# Side-chain swaps in a minibinder against a bacterial YqcC-like protein

The target was a bacterial YqcC-like domain-containing protein, possibly a single domain of a longer chain. Its site combined aromatic and aliphatic side chains on helices with neighbouring loops that offered prolines, polar side chains and backbone groups.

Target sequence: MTAENIHQEIREHLLQLEAELQVQKLWSAVAPDPKALESTTPFMYDTLKLHEWLQWVFIPRLRAVIDAKGSLPHQSHVYPLADHEWQQRTDFDKQQLLRLLNRIDATLNGCEMTPASTPDTKH

Starting 89-residue minibinder: SKIEKEFKEILEEFKKLVKELEEKDDDDKKDKMIAVIEKIVKIGEKDEKYREKFLKFGKDMLKKDMPKSVKFFFYLLIGQLNLQKSLFQ

Modelled complex:
Amino acid sequence: MTAENIHQEIREHLLQLEAELQVQKLWSAVAPDPKALESTTPFMYDTLKLHEWLQWVFIPRLRAVIDAKGSLPHQSHVYPLADHEWQQRTDFDKQQLLRLLNRIDATLNGCEMTPASTPDTKH
Amino acid sequence: SKIEKEFKEILEEFKKLVKELEEKDDDDKKDKMIAVIEKIVKIGEKDEKYREKFLKFGKDMLKKDMPKSVKFFFYLLIGQLNLQKSLFQ
Repeated sequence: MTAENIHQEIREHLLQLEAELQVQKLWSAVAPDPKALESTTPFMYDTLKLHEWLQWVFIPRLRAVIDAKGSLPHQSHVYPLADHEWQQRTDFDKQQLLRLLNRIDATLNGCEMTPASTPDTKH
Repeated sequence: SKIEKEFKEILEEFKKLVKELEEKDDDDKKDKMIAVIEKIVKIGEKDEKYREKFLKFGKDMLKKDMPKSVKFFFYLLIGQLNLQKSLFQ
């Protein structure tokens, strides 16, 4: 799979993730406080809810990498984080969001310099 | 060296908190764990050798059985170390 194919795949996954966040009413037109975005805590865990981090950090920064034809992350473990954070949430339907994050992780993990492991692990 | 001493000290603190959190769900210990992870990330920013050591440690630990609430901290650690290099540089 070429680098352009992986970039196109991630771009498509990010579009679907954005659309699903909107469907679940987790997408906001109002940006967080700029100070919240300056957090150095992992995933800005102290200042942002996970869906806010996805909307304002994860999605736009990955899009910027793709638009610049840069190197995507070699490993990603956002799905297990989301699965934990949303385990007791009943105010939205998390299943499609979790499937999309799992797919993004799987695609990004296939970008590592050990390419034989990722396409086969989906099966 | 000074970085090697920092690495060993923070790794021991992380391991201690893992054991304590495996025994009891404690909000104060969770806050301390987040602070420890932040320090680990800073060490990894200074020296790629230690970033790789922390990544290997985290992945090896995830192969073990542990409570889901403890696994969360390993996912935070591994996720930030990986994304930090690609998204913030």

Binding was never measured; all structures and outcomes described here are computed predictions.

The starting binder engaged the site mainly through helix 4, with support from helices 2 and 3. In each trial, a script applied swaps to the best design so far. All swaps refer to binder residues.

## Trial 1: I34->S + E38->D

Both swaps lay in helix 2, where I34 rested against target Y45 and E38 touched and hydrogen-bonded to target T40. The variant was predicted to lose much of its affinity. It could not be placed reliably on the target. Serine offers little nonpolar surface and aspartate has less reach than glutamate, so either could have loosened the hold on this target loop.

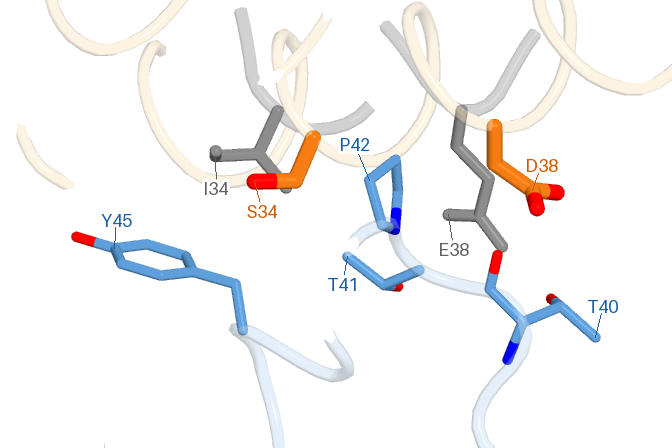
I34->S + E38->D near target T40, T41, P42 and Y45, with old side chains gray, new ones orange and target residues blue. Here and below, any dashes link polar atoms that lie close in one sampled model; the text goes by what most predictions agree on, which may be fewer bonds.

## Trial 2: I34->Q + L76->P

I34 contacted target Y45, while L76 in helix 4 lay against target F43 and L81. Against the best design so far, the variant lost on predicted affinity. The binder adopted a different pose, with P76 against target H77 and Q34 lacking a consistent partner. Proline has no backbone NH and may have distorted helix 4, although its effect was not separated from that of Q34.

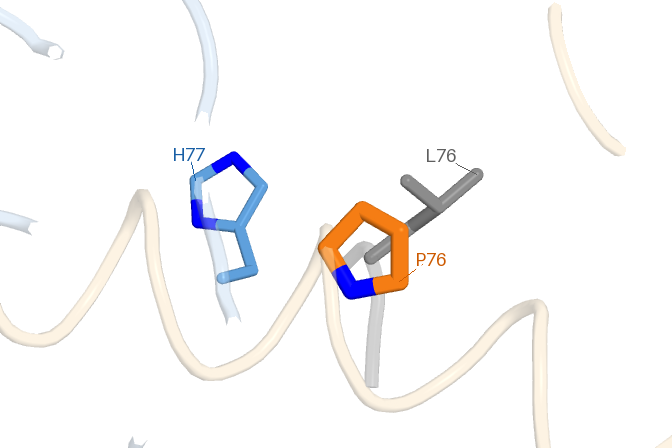
L76->P beside target H77, with the old binder superimposed on the new pose.

## Trial 3: I34->F + Y75->L

The residues replaced were I34, next to target Y45, and Y75 of helix 4, next to target P80. Under these swaps, modelled affinity held steady, and the starting design was retained. F34 touched target T41 and Y45, and L75 reached target P80, L81 and H84. The backbone of binder K68 gained a hydrogen bond to target H84, while binder L76 lost contact with target L81. Both positions may accept other hydrophobic residues, or a gain and a loss may have cancelled.

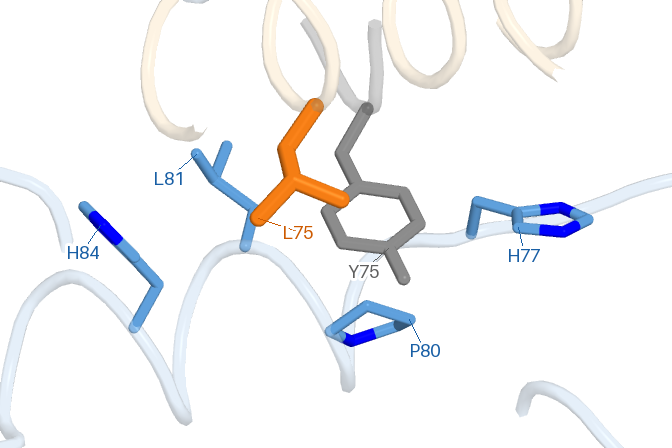
Y75->L among target H77, P80, L81 and H84.

## Trial 4: F72->I + G79->A

In helix 4, F72 nestled among target Y45, L81, H84 and E85, whereas G79 only grazed target F43. The swaps were predicted to leave a far poorer binder. No dependable arrangement of the complex emerged. Isoleucine may have failed to cover the surface spanned by the phenyl ring, but neither swap was tested alone.

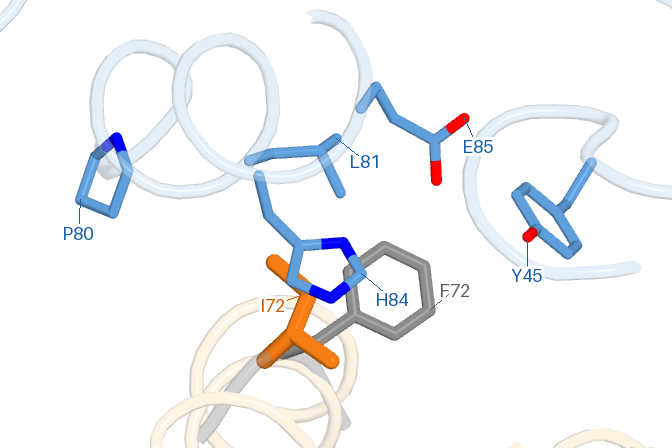
F72->I near target Y45, P80, L81, H84 and E85, with the variant superimposed on the earlier design's pose.

## Trial 5: L76->F

This single swap enlarged the leucine that contacted target F43 and L81. The L76->F variant suffered a large loss of predicted affinity. Its position on the target was uncertain. Because phenylalanine is also hydrophobic, the likely problem was shape: a rigid ring may not fit the space that leucine occupied.

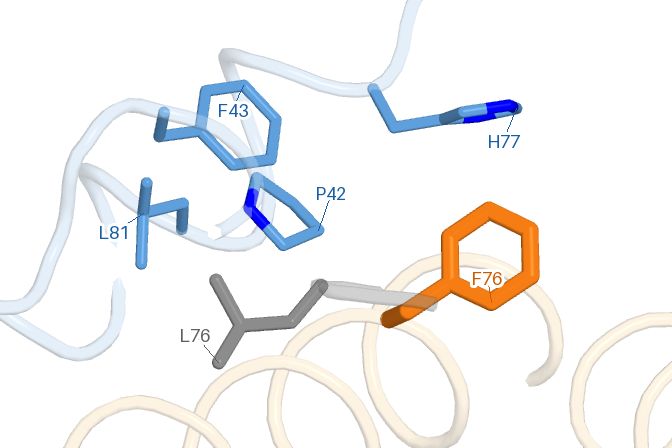
L76->F near target P42, F43, H77 and L81.

## Trial 6: K59->E + N82->S

K59 in helix 3 and N82 in helix 4 both hydrogen-bonded to target Q75, against which N82 also rested. The variant won on computed affinity by a wide margin, and both swaps were carried forward.

S82 fitted against target Q75 and S76 and hydrogen-bonded to target H77, which E59 only brushed. Binder R51 gained a hydrogen bond to target Q75, and binder Y75 reached target L81 and H84. In helix 2, I37 and E38 lost their packing against target P42 and T40, respectively. The small serine may have let helix 4 settle closer to the target loop, though the charge reversal at position 59 could also have contributed.

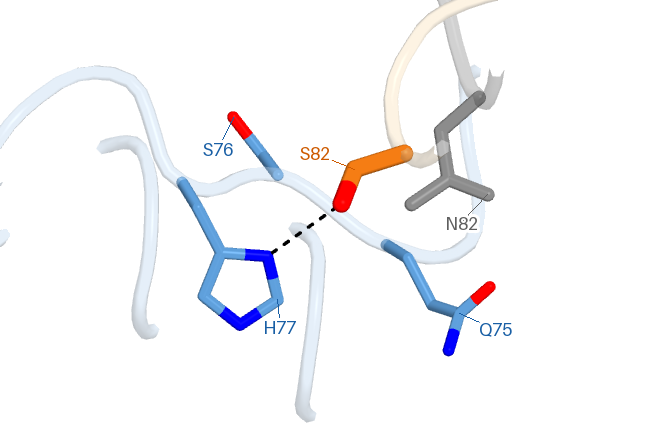
N82->S beside target Q75, S76 and H77.

## Trial 7: L76->K + I78->Y

Within helix 4, L76 met target F43 and L81, and I78 leaned on target H77. Under these swaps, predicted affinity went down sharply. The model gave no trustworthy pose. Placing a charged lysine against a nonpolar patch was probably costly, and the bulkier tyrosine may have added crowding.

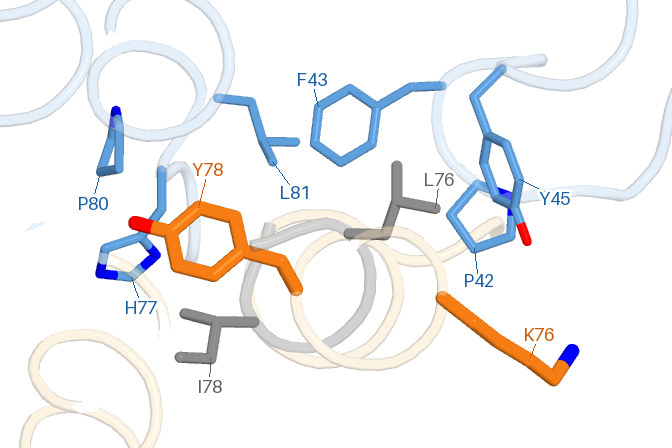
L76->K + I78->Y near target P42, F43, Y45, H77, P80 and L81.

## Trial 8: G79->T

G79, on the contact face of helix 4, made only glancing contact with target F43 and H77. G79->T was predicted to make a better binder, and the variant became the best design so far.

T79 pressed against target F43 and hydrogen-bonded to the backbone of target H77. Binder I37 and E38 re-engaged target P42 and T40, respectively. Hydrogen bonds from binder E38 to target T41 and from binder R51 to target Q75 disappeared, as did contact between binder F72 and target Y45. Threonine probably suited this gap because it offers a methyl group for packing and a hydroxyl for the target backbone. The room available here also suggested that F72->I was the more damaging swap in trial 4.

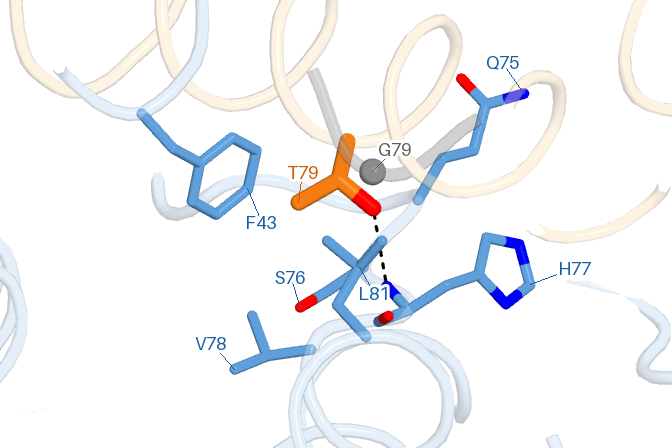
G79->T among target F43, Q75, S76, H77, V78 and L81.

## Trial 9: S82->Q + S86->W

Both serines of helix 4 now hydrogen-bonded to the target backbone, S82 at target H74 and Q75, and S86 at target S71. S86 also touched target L72 and P73. The variant lost a great deal of modelled affinity. Q82 still bonded to target Q75, and W86 covered target V65, L72 and P73, but the backbone bonds were gone. Binder L87 lost target L62, and binder F88 lost target V57 and R61. The larger side chains may have propped the end of the helix away from the site.

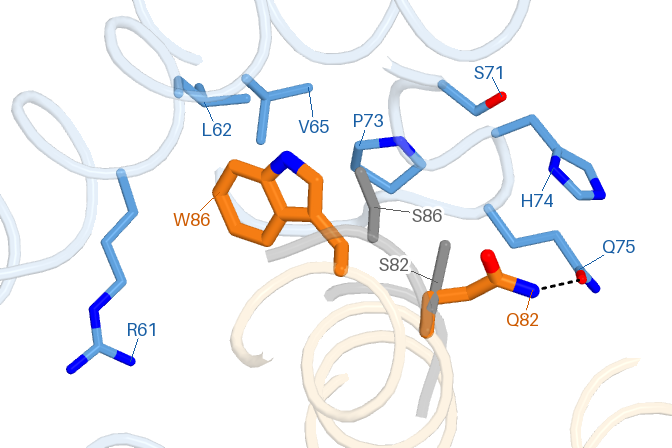
S82->Q + S86->W near target R61, L62, V65, S71, P73, H74 and Q75.

## Trial 10: E59->Q + L87->S

E59 now hydrogen-bonded to target H77, and L87, at the end of helix 4, lay on target R61 and L62. Against the best design so far, the variant lost heavily on predicted affinity. Q59 bonded to target Q75 instead, and S87 formed a backbone-to-backbone hydrogen bond with target S71, while binder S86 lost its bond there. Binder L55 and L83 parted from target Q75 and F43, respectively. Removal of a hydrophobic anchor was a plausible cause, as was the loss of the glutamate's interaction.

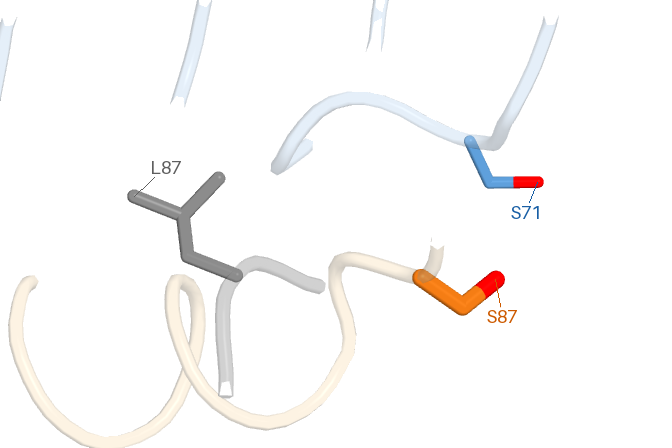
L87->S beside target S71, with the old binder superimposed on the new pose.

## Trial 11: E59->S + Q80->Y

E59 bonded to target H77, while Q80 in helix 4 rested on target P42 and F43 and hydrogen-bonded to the latter's backbone. Under these swaps, computed affinity fell steeply. S59 bonded to target Q75, which binder L55 no longer touched. Y80 spread over target T41, P42 and F43 without the backbone bond. Broader packing apparently did not compensate for the original polar interactions.

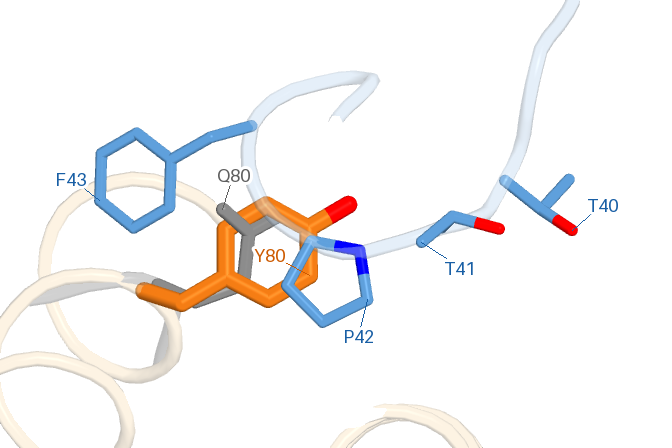
Q80->Y beside target T40, T41, P42 and F43.

## Trial 12: S82->M + F88->Q

S82 held the backbone of target H74 and Q75, and F88, in the binder's terminal loop, contacted target V57 and R61. The swaps were predicted to leave a poorer binder. M82 lay along target P73, H74 and Q75 without hydrogen bonds, and Q88 found no stable contact. Binder E59 also lost its bond to target H77. Losing either the hydroxyl or the aromatic ring could account for the decline.

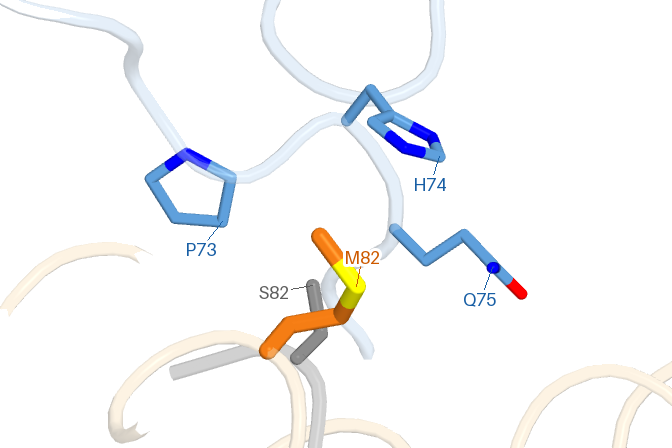
S82->M beside target P73, H74 and Q75.

## Trial 13: E38->L + Q80->M

Both original residues hydrogen-bonded to the same target loop, E38 to target T40 and Q80 to the backbone of target F43. The variant lost affinity in the prediction. L38 touched target T41 and P42, and M80 touched target P42 and F43, but neither hydrogen bond survived. This loop seemed to need polar partners as well as nonpolar cover.

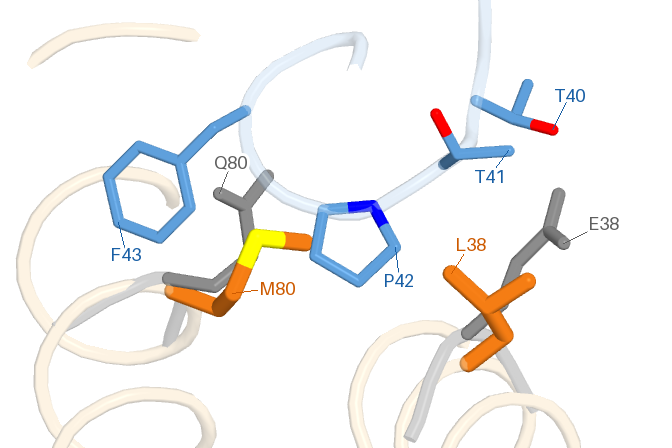
E38->L + Q80->M near target T40, T41, P42 and F43.

## Trial 14: S82->N

This swap restored the starting asparagine in place of the serine bonded to the backbone of target H74 and Q75. Against the best design so far, the variant lost on expected affinity. N82 touched target H74 and kept that backbone bond, but both it and binder L55 lost target Q75. This isolated a preference for serine, consistent with the glutamine and methionine variants, and suggested that the loop best accommodates a short polar side chain.

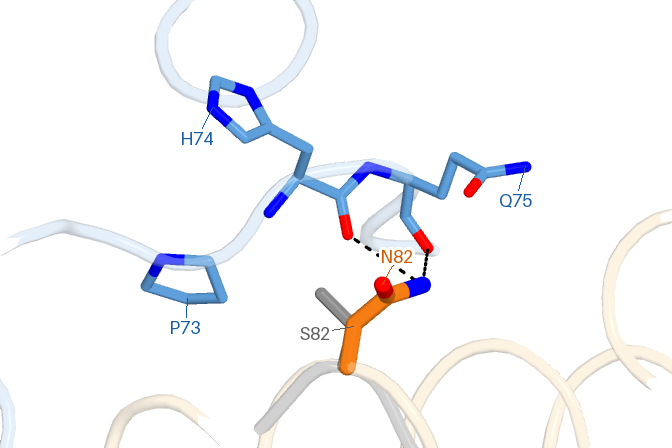
S82->N beside target P73, H74 and Q75.

## Trial 15: L55->Y + Q80->M

L55 in helix 3 sat against target Q75, and Q80 bonded to the backbone of target F43. Under these swaps, predicted affinity went down. Y55 scarcely reached target Q75, M80 retained packing on target P42 and F43 without the hydrogen bond, and binder E59 lost its bond to target H77. Every variant lacking Q80 fared worse, which pointed to its backbone bond, although each carried a second swap.

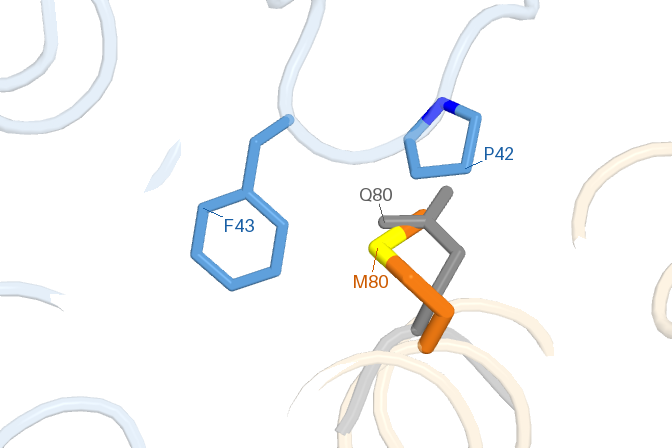
Q80->M beside target P42 and F43.

## Trial 16: Y75->Q

Binder Y75 in helix 4 lay across target H77, P80 and L81. Y75->Q was predicted to weaken binding. The glutamine still touched target H77 and P80 but not L81, and among other shifts binder E59 lost its bond to target H77. Together with the tolerated leucine variant in trial 3, this suggested that nonpolar bulk mattered here more than hydrogen-bonding capacity.

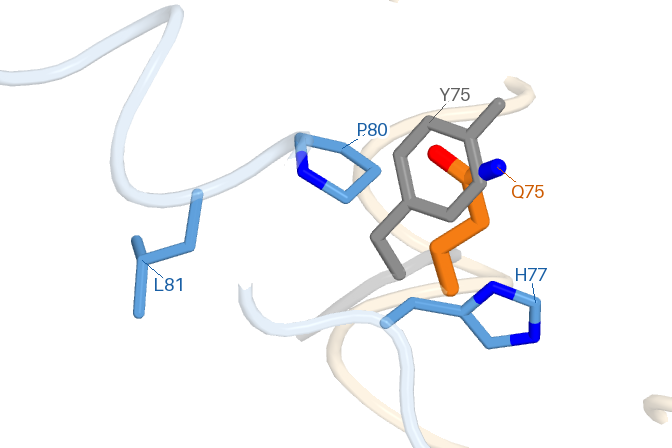
Y75->Q beside target H77, P80 and L81.

## Trial 17: L87->F

L87 contacted target R61 and L62 from the end of helix 4. The L87->F variant kept about the same predicted affinity and was not carried forward. F87 retained those partners and added target V65, while binder L83 lost target F43 and binder F88 lost target V57. The ring's extra contact may have been offset by the disturbance of its neighbours.

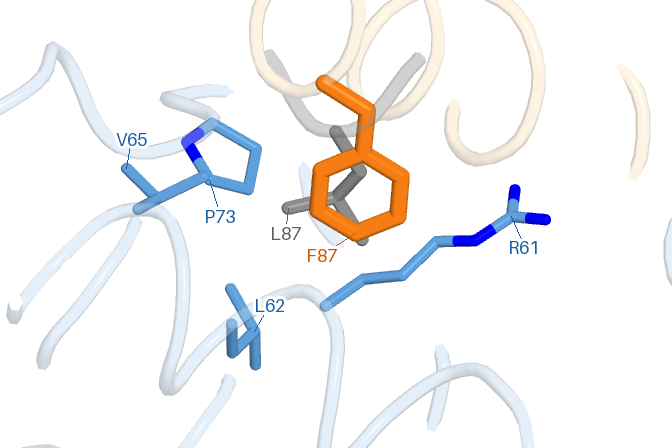
L87->F near target R61, L62, V65 and P73.

## Final design: K59->E + G79->T + N82->S

The best design overall came from trial 8 and included both swaps from trial 6. It was predicted to bind far better than the starting design, with a confidently modelled interface.

Final sequence: SKIEKEFKEILEEFKKLVKELEEKDDDDKKDKMIAVIEKIVKIGEKDEKYREKFLKFGEDMLKKDMPKSVKFFFYLLITQLSLQKSLFQ

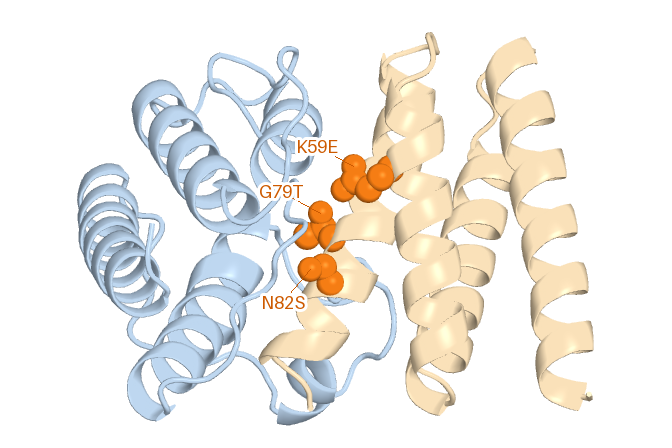
The final complex, with the target pale blue, the binder pale orange and the side chains from K59->E + G79->T + N82->S as orange spheres.

## What the target wants from a binder

The predictions favored a helix with a well-fitted hydrophobic face. Binder F72, Y75 and L76 surrounded target L81, binder L83 met target F43, W53, F58 and P73, and binder L87 and F88 covered the region around target R61. Position 76 appeared to need leucine's shape, whereas variants with leucine at 75 or phenylalanine at 87 were tolerated. The role of L83 was inferred from its contacts alone.

They also favored polar side chains able to reach the backbone of target loops: threonine at binder position 79, glutamine at 80, and serine at 82 and 86. Single swaps supported T79 and S82 directly. At the edges, binder E38 and E59 hydrogen-bonded to target T40 and H77, respectively, and binder K68 formed a salt bridge with target D83, although their individual contributions were not isolated.

The models disfavored phenylalanine at binder position 76, glutamine at 75 and the larger replacements tried for serine at 82. Paired swaps further argued against proline or lysine at 76, a smaller side chain at 72, bulk at 86, polar residues at 34, 87 or 88, and trading the hydrogen bonds at 38 and 80 for packing alone.